The target is PaREP15, a coiled-coil protein from the TACK group.

Target sequence: MAEAVVASVLEEALRQASERIAKKITEGKKLTSIDVIILLLDQINKRIDDTNKRIDDTNRRIDDLNTSLNRRIDDLSASLNKRIDDTNKRIDDMNRKIDDLKEEVKLLRQEVSSIKSDIINLSKERLTGTGGP

Starting binder: SDEAAVTKAFLGFIIVAQEARRLGPRLSRAELRRMYSVLIRDAQEALDMGPEDPDLREILRDLRRTVRRGRRRLS

Modelled complex:
């Protein structure tokens, strides 16, 4: 509040002085050294104001970038987690297929063992001549 | 010289205006009072040098008056 009063009064004073000096130039009058100093100070004040506005704009852009980057990181994290879940499901499917193959191999081993036993019994029946009865 | 005194006064006002705008919430009332007291002194010194331009003298008086009112409110 009090600080804004000083800035307002200064800006009006510089504006009035600058307008008066501009009128002198238009009328072809000579400028004093104080006139030149006031013009330079007005320009310095305007450049400081512009720099402050650029700083404010830059800060807004940094905030927007931070928000955008955080959103992109969250999206990437979600995408990676989905890929991990999909890979785990594929591993689970492969484990089921391996278990099925193990059972099929077990059944084949039983079938081979049964055939071996049948061949041995047929050989015994021929050699002994007592097959049956 | 009157050029130096005028430059000092206006530059001081520019510095205080810009610093108060950026740092206002961080500045204590005592700090602001001291800054305003310097501005009042500098404006008076410029007026005492007697610049010939009557419009410039009135601008300096207005600046001094306004800063005095502002300083009183900081009491």
């Amino acid at each position: 509040m009090a600080e804004a009063v000083v800035a307002s009064v200064l800006e009006e004073a510089l504006r009035q002085a600058s307008e008066r000096i501009a009128k002198k130039i238009t009328e072809g009058k000579k400028l004093t050294s104080i006139d030149v100093i006031i013009l330079l100070l007005d320009q310095i004040n305007k450049r400081i104001d512009d720099t402050n506005k650029r700083i404010d704009d830059t800060n807004r852009r940094i905030d927007d970038l931070n928000t955008s980057l955080n959103r992109r990181i969250d999206d990437l994290s979600a995408s990676l987690n989905k890929r991990i879940d999909d890979t785990n499901k594929r591993i689970d499917d492969m484990n089921r297929k391996i278990d099925d193959l193990k059972e099929e191999v077990k059944l084949l081993r039983q079938e081979v063992s049964s055939i071996k036993s049948d061949i041995i019994n047929l050989s015994k029946e021929r050699l002994t001549g007592t097959g049956g009865p | 010289s009157d050029e130096a005194a005028v430059t000092k006064a206006f530059l001081g006002f520019i510095i205080v205006a810009q610093e108060a705008r950026r740092l206002g919430p961080r500045l204590s009332r005592a700090e602001l009072r001291r800054m305003y007291s310097v501005l009042i002194r500098d404006a008076q010194e410029a007026l005492d040098m007697g610049p010939e331009d009557p419009d410039l003298r009135e601008i300096l008086r207005d600046l001094r008056r306004t800063v005095r009112r502002g300083r009183r409110r900081l009491s």

All structures here are computed, so every effect on binding is a prediction, not a measurement.

The first step pairs L11D with I59Y. Binder L11, in helix 1, only grazes target L41, while I59, in helix 3, rests against target A13. The predicted result is impaired binding, so the starting binder remains the parent sequence. The variant cannot be placed on the target with confidence. A carboxylate beside a leucine and a bulky ring against a helix face could each be costly, but this step cannot separate them.

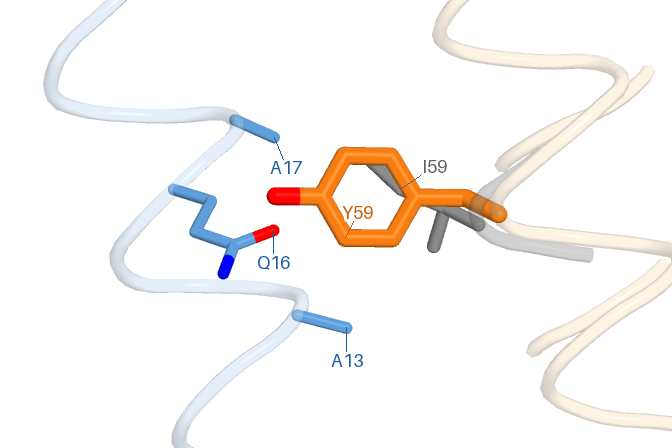
I59Y overlaid on the parent's pose, with the old side chain gray, the new one orange, and target A13, Q16 and A17 blue. These views use one predicted model apiece and draw its polar contacts as dashes; the discussion ignores those that don't recur across predictions.

A20L enlarges a helix 1 alanine that touches target E3. This variant probably binds about as strongly as the parent sequence and is not kept. The leucine reaches target V6 and A7 as well as E3, while binder Y36 loses a hydrogen bond to the backbone of target A2. There seems to be room here, though gains and losses may cancel.

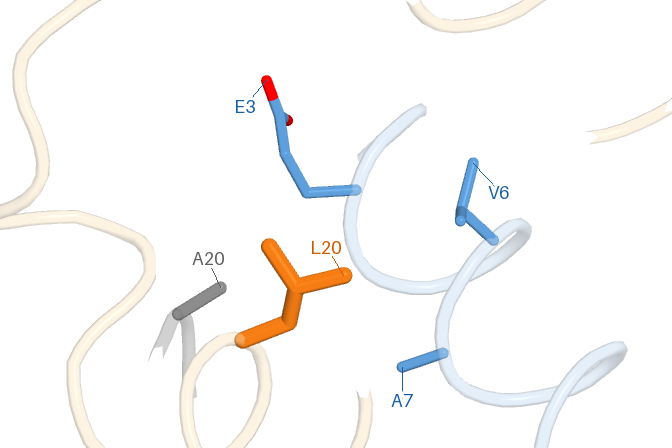
A20L beside target E3, V6 and A7.

D2H and I14R come together in helix 1. Binder D2 has only a glancing contact with target I34, whereas I14 sits among target L10, L41 and N45. The variant shows far poorer predicted binding, and no reliable pose emerges. Pushing a long, charged arginine between two leucines is a plausible cause, although the histidine may contribute.

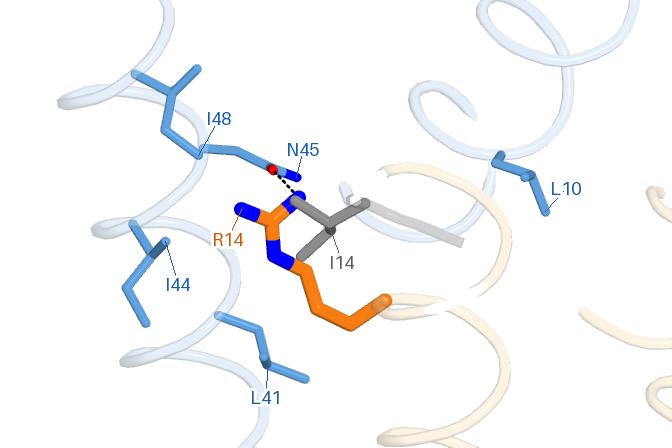
I14R among target L10, L41, I44, N45 and I48.

F13W expands a helix 1 ring that lightly brushes target V6 and L10. Relative to the parent sequence, computed affinity decreases. The modeled placement is too uncertain to read new contacts from, but the larger indole may simply not fit between the helices.

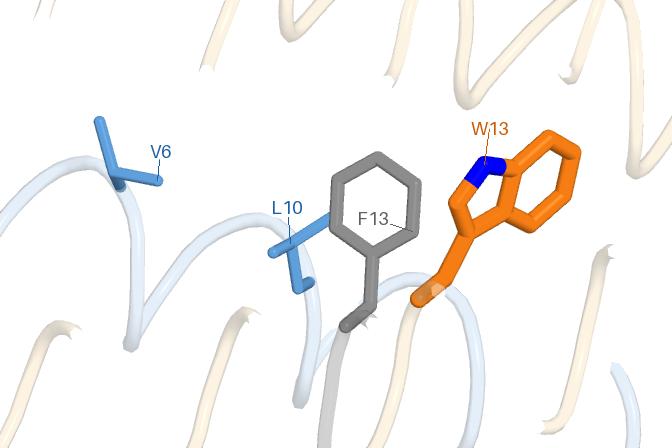
F13W near target V6 and L10.

I59A trims the helix 3 isoleucine lying against target A13. Swap it in and the design ends up a weaker binder in the prediction, with no dependable bound arrangement. This time position 59 changes alone, which suggests that its branched hydrocarbon supplies packing a methyl group cannot.

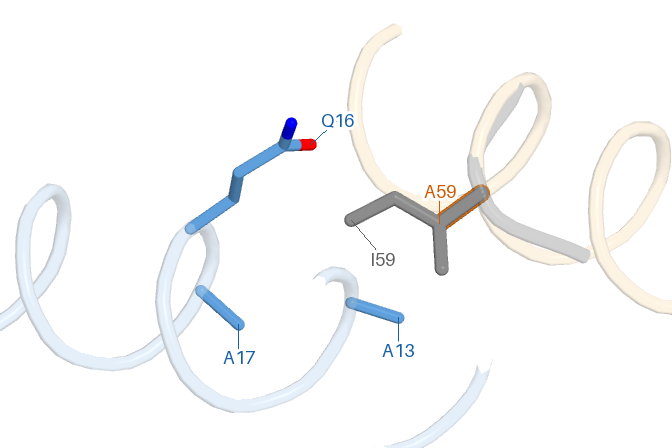
I59A laid onto the parent's pose, facing target A13, Q16 and A17.

The binder is next changed by A17K, at a helix 1 alanine that contacts target A7. What follows is enhanced predicted binding, and K17 enters the parent sequence. The lysine lies along target A7 and L10, forms salt bridges with E11 and D49, and hydrogen-bonds to N45. It probably suits the site because its methylenes cover nonpolar surface while its amine reaches acidic groups. The whole pose also shifts, bringing binder V6 onto target I34 and I38 and taking binder T7 off target I37, so the benefit may not be purely local.

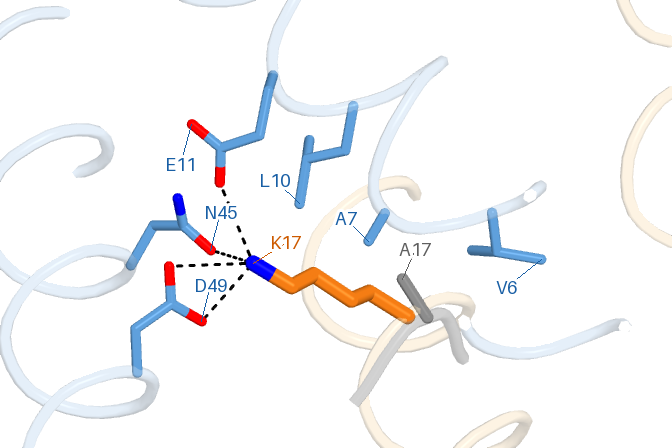
A17K with target V6, A7, L10, E11, N45 and D49.

Y36L replaces a helix 2 tyrosine that now leans on target V6. The variant probably binds far more strongly, and it becomes the parent sequence. Leucine keeps the V6 contact and adds target L10. Nearby, binder L32 meets target E3 and binder L39 meets target L10, while binder Q18 gains a hydrogen bond to target D49. The likely explanation is that a smaller, wholly nonpolar side chain lets helix 2 settle against the target.

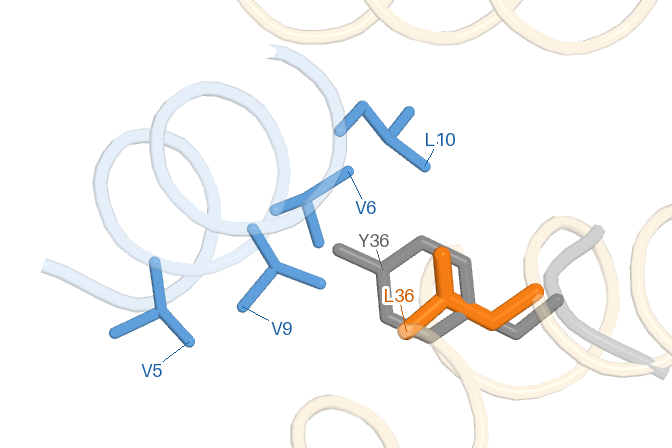
Y36L opposite target V5, V6, V9 and L10.

R73M alters a residue near the end of helix 3 that touches target V5. The variant shows essentially unchanged binding in the model, so R73 stays. Methionine makes the same contact, suggesting that the valine is served by a long side chain whether or not it carries a charge.

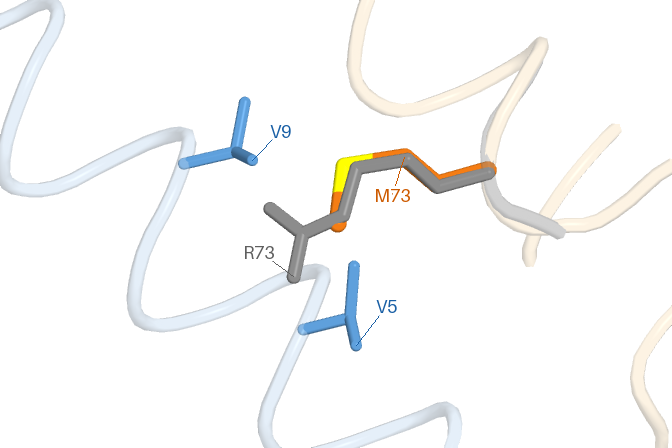
R73M next to target V5 and V9.

The next step combines G24Y in helix 1 with L32V in helix 2. Binder G24 is just within reach of target E3, and L32 covers target A2, E3 and V6. Predicted affinity falls steeply against the parent sequence. Y24 does contact target E3, but V32 retains only A2, and binder Q18 lets go of target I48 and D49. Valine's shorter reach and poorer helix propensity could be responsible, as could crowding by the tyrosine.

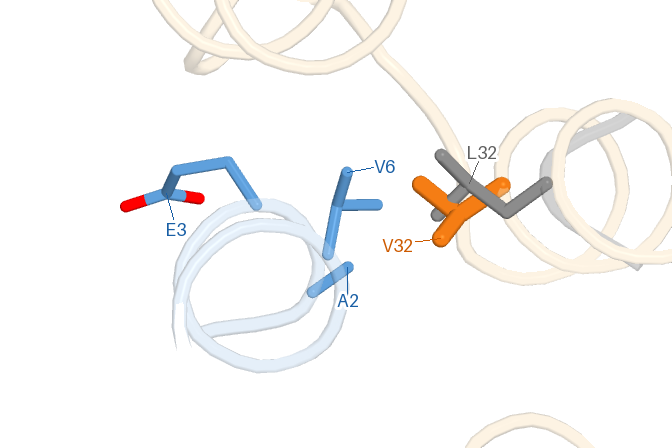
L32V alongside target A2, E3 and V6.

L74Y changes the helix 3 leucine that sits against target A2 and V5. With it, the design is expected to be a much weaker binder. The tyrosine keeps V5 but trades A2 for V9, and binder L32 loses target A2 and E3. The larger ring appears to disturb the shared packing around the target's N-terminus.

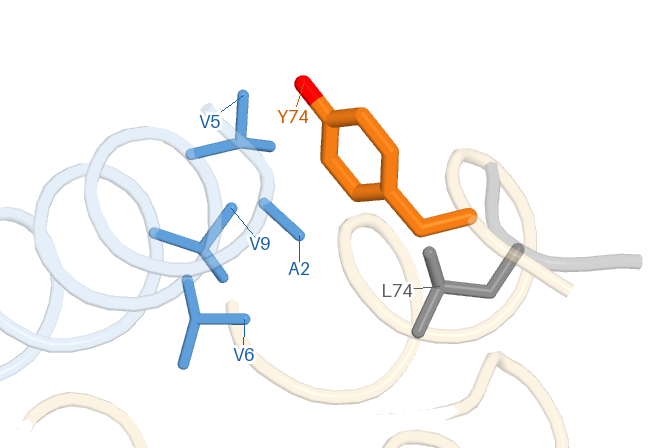
L74Y with target A2, V5, V6 and V9.

D53P falls in the loop before helix 3, where binder D53 forms a salt bridge with target K24 but also lies near the like-charged target D35. The predicted consequence is severe impairment, without a trustworthy pose. Any relief from repulsion seems outweighed by losing the salt bridge, by proline's constraint on the loop, or by both.

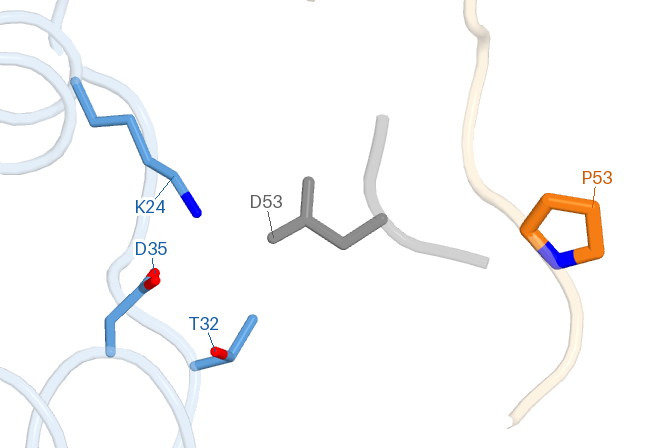
D53P superimposed on the parent's pose near target K24, T32 and D35.

I14V removes one carbon from a helix 1 residue now contacting target L41 and N45. This variant probably binds as strongly as the parent sequence, which keeps I14. Valine touches target L14 and N45, and small adjustments follow, with binder T7 regaining target I37 and K17 leaving target A7. Either branched hydrophobic residue appears adequate here.

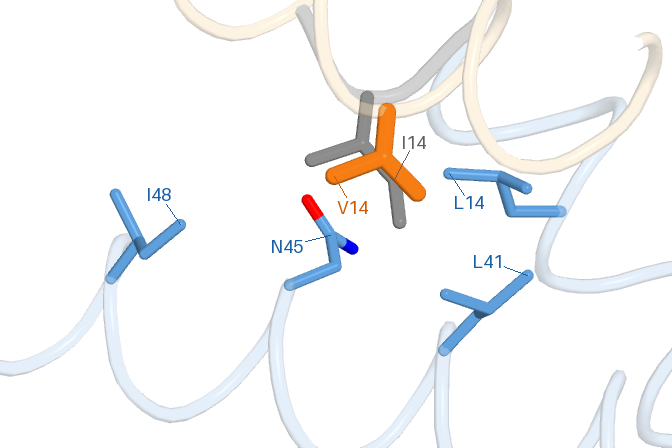
I14V amid target L14, L41, N45 and I48.

F10W enlarges the helix 1 ring nestled against target L14, A17 and I38. The variant shows poorer computed binding. Tryptophan keeps those partners and adds target L41, while binder D55 gains a salt bridge to target K24 and binder T66 loses target V9. The contacts do not clearly explain the decline, though the indole may be too bulky.

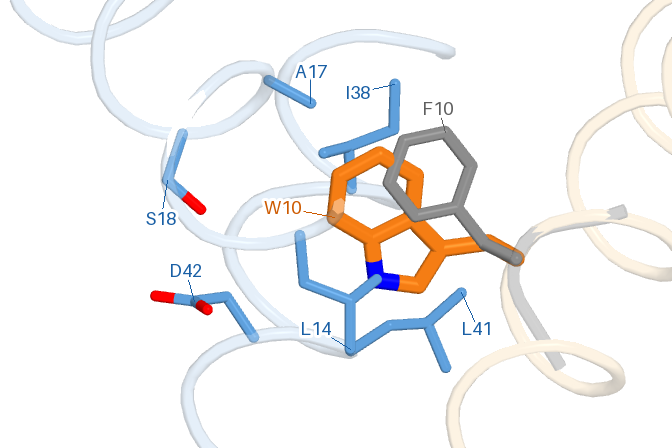
F10W surrounded by target L14, A17, S18, I38, L41 and D42.

P25H and D53K are tried together. Binder P25, in helix 1, touches target E3, and D53 still pairs with target K24 close to target D35. Modeled affinity drops sharply, and the complex has no well-defined arrangement. Lysine might look attractive beside D35, but it forfeits the pairing with K24 and could repel it. That would agree with D53P in pointing to a need for the aspartate, although P25H may share the blame.

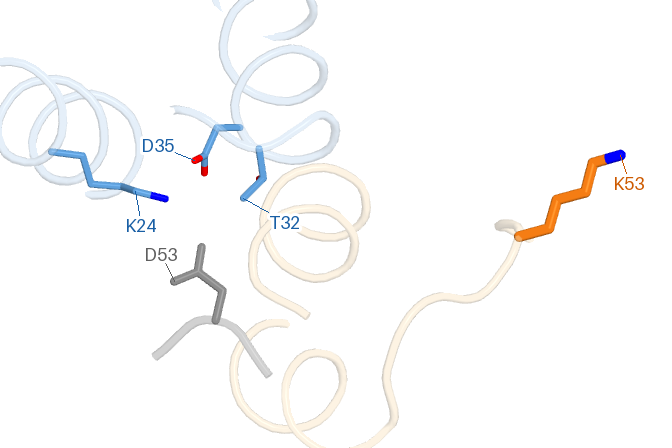
D53K placed on the parent's pose beside target K24, T32 and D35.

Another helix 1 pair is D2L with F13A. Binder D2 skims target I34, and F13 now presses on target L10 and A13. Swap both in and the design ends up a stronger predicted binder, so both join the parent sequence. L2 packs against target I34, while the new alanine hardly reaches target L10. Binder Q18 also recovers its hydrogen bond to target N45. Leucine is a more natural partner for isoleucine than aspartate is, and less bulk at 13 may ease the fit, but neither substitution is tested alone.

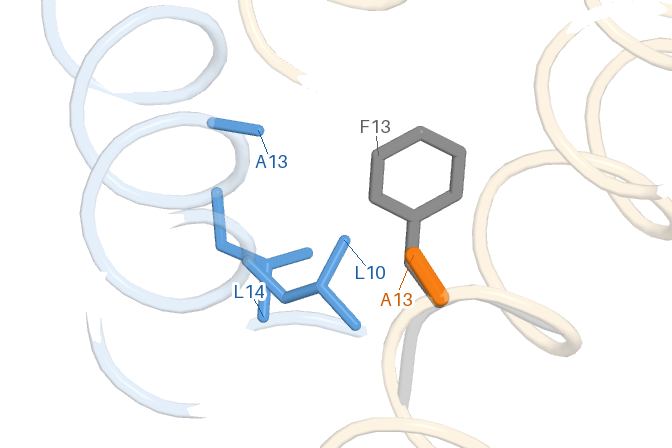
F13A facing target L10, A13 and L14.

F10L and Q18M also change helix 1. Binder F10 contacts target L14, A17 and I38, while Q18 lies against target I48 and hydrogen-bonds to N45, D49 and N52. No net effect on binding is predicted, and the pair is not kept. The new leucine touches target I38 and L41, and the methionine retains only I48. Fresh contacts, including binder L11 with target L41 and binder R22 with the backbone of target N52, may compensate, or the two substitutions may offset each other.

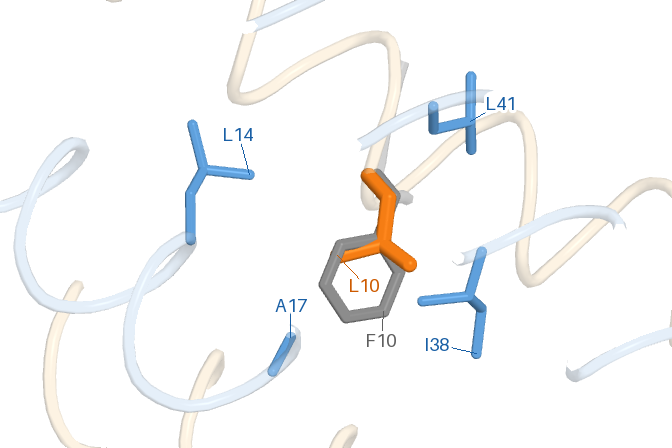
F10L with target L14, A17, I38 and L41.

L11F puts a ring on the helix 1 position that makes only marginal contact with target L41. The variant probably binds about as well as the parent sequence, so L11 stays. Phenylalanine packs more fully on L41, and binder R69 gains a salt bridge to target E12. Why these additions bring no benefit is not apparent from the contacts.

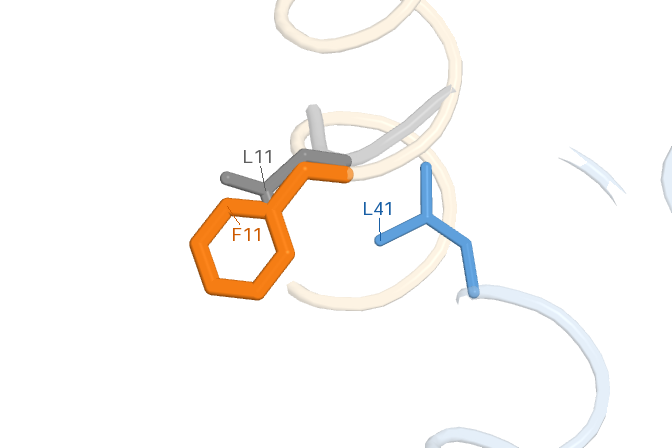
L11F beside target L41.

The best design overall carries D2L, F13A, A17K and Y36L. It is predicted to bind far better than the start, with a confidently modeled interface.

Final binder: SLEAAVTKAFLGAIIVKQEARRLGPRLSRAELRRMLSVLIRDAQEALDMGPEDPDLREILRDLRRTVRRGRRRLS

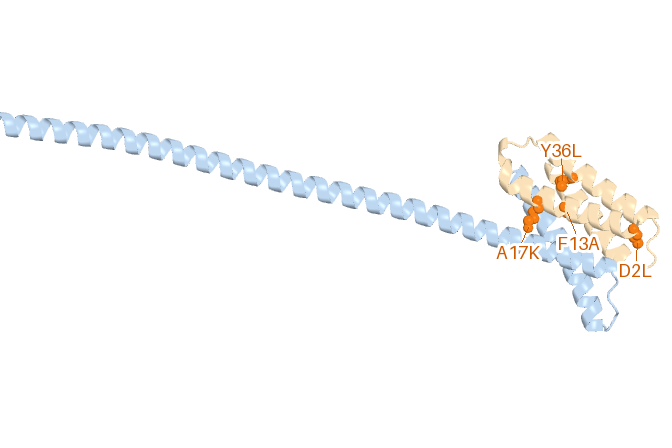
The final complex, with the target pale blue, the binder pale orange, and the side chains changed by D2L, F13A, A17K and Y36L as orange spheres.

For this target, the predictions favor moderately sized hydrophobic side chains along its nonpolar helix faces. Binder F10 and I59 pack around target A17 and I38, position 14 accepts isoleucine or valine, and binder L2 and V6 cover target I34. Leucines at binder 32, 36, 39 and 74 line the target stretch from A2 to L10, with L36 giving the largest single predicted gain.

Among polar contacts, the models favor lysine at binder 17, reaching target E11 and D49, and aspartate at 53, facing target K24. Binder D55 also pairs with target K29, and binder E58 and D62 with target R20, though no step tests them. The hydrogen bonds of binder Q18 appear replaceable, at least alongside F10L.

The predictions argue against tryptophan at binder 10 or 13, tyrosine at 36 or 74, alanine at 59 and proline at 53. Aspartate at 11, arginine at 14, valine at 32 and lysine at 53 are also suspect, though each appears only with a second substitution. Extra bulk at 11 or 20 adds contacts without improving predicted binding, so fit seems to matter more than size.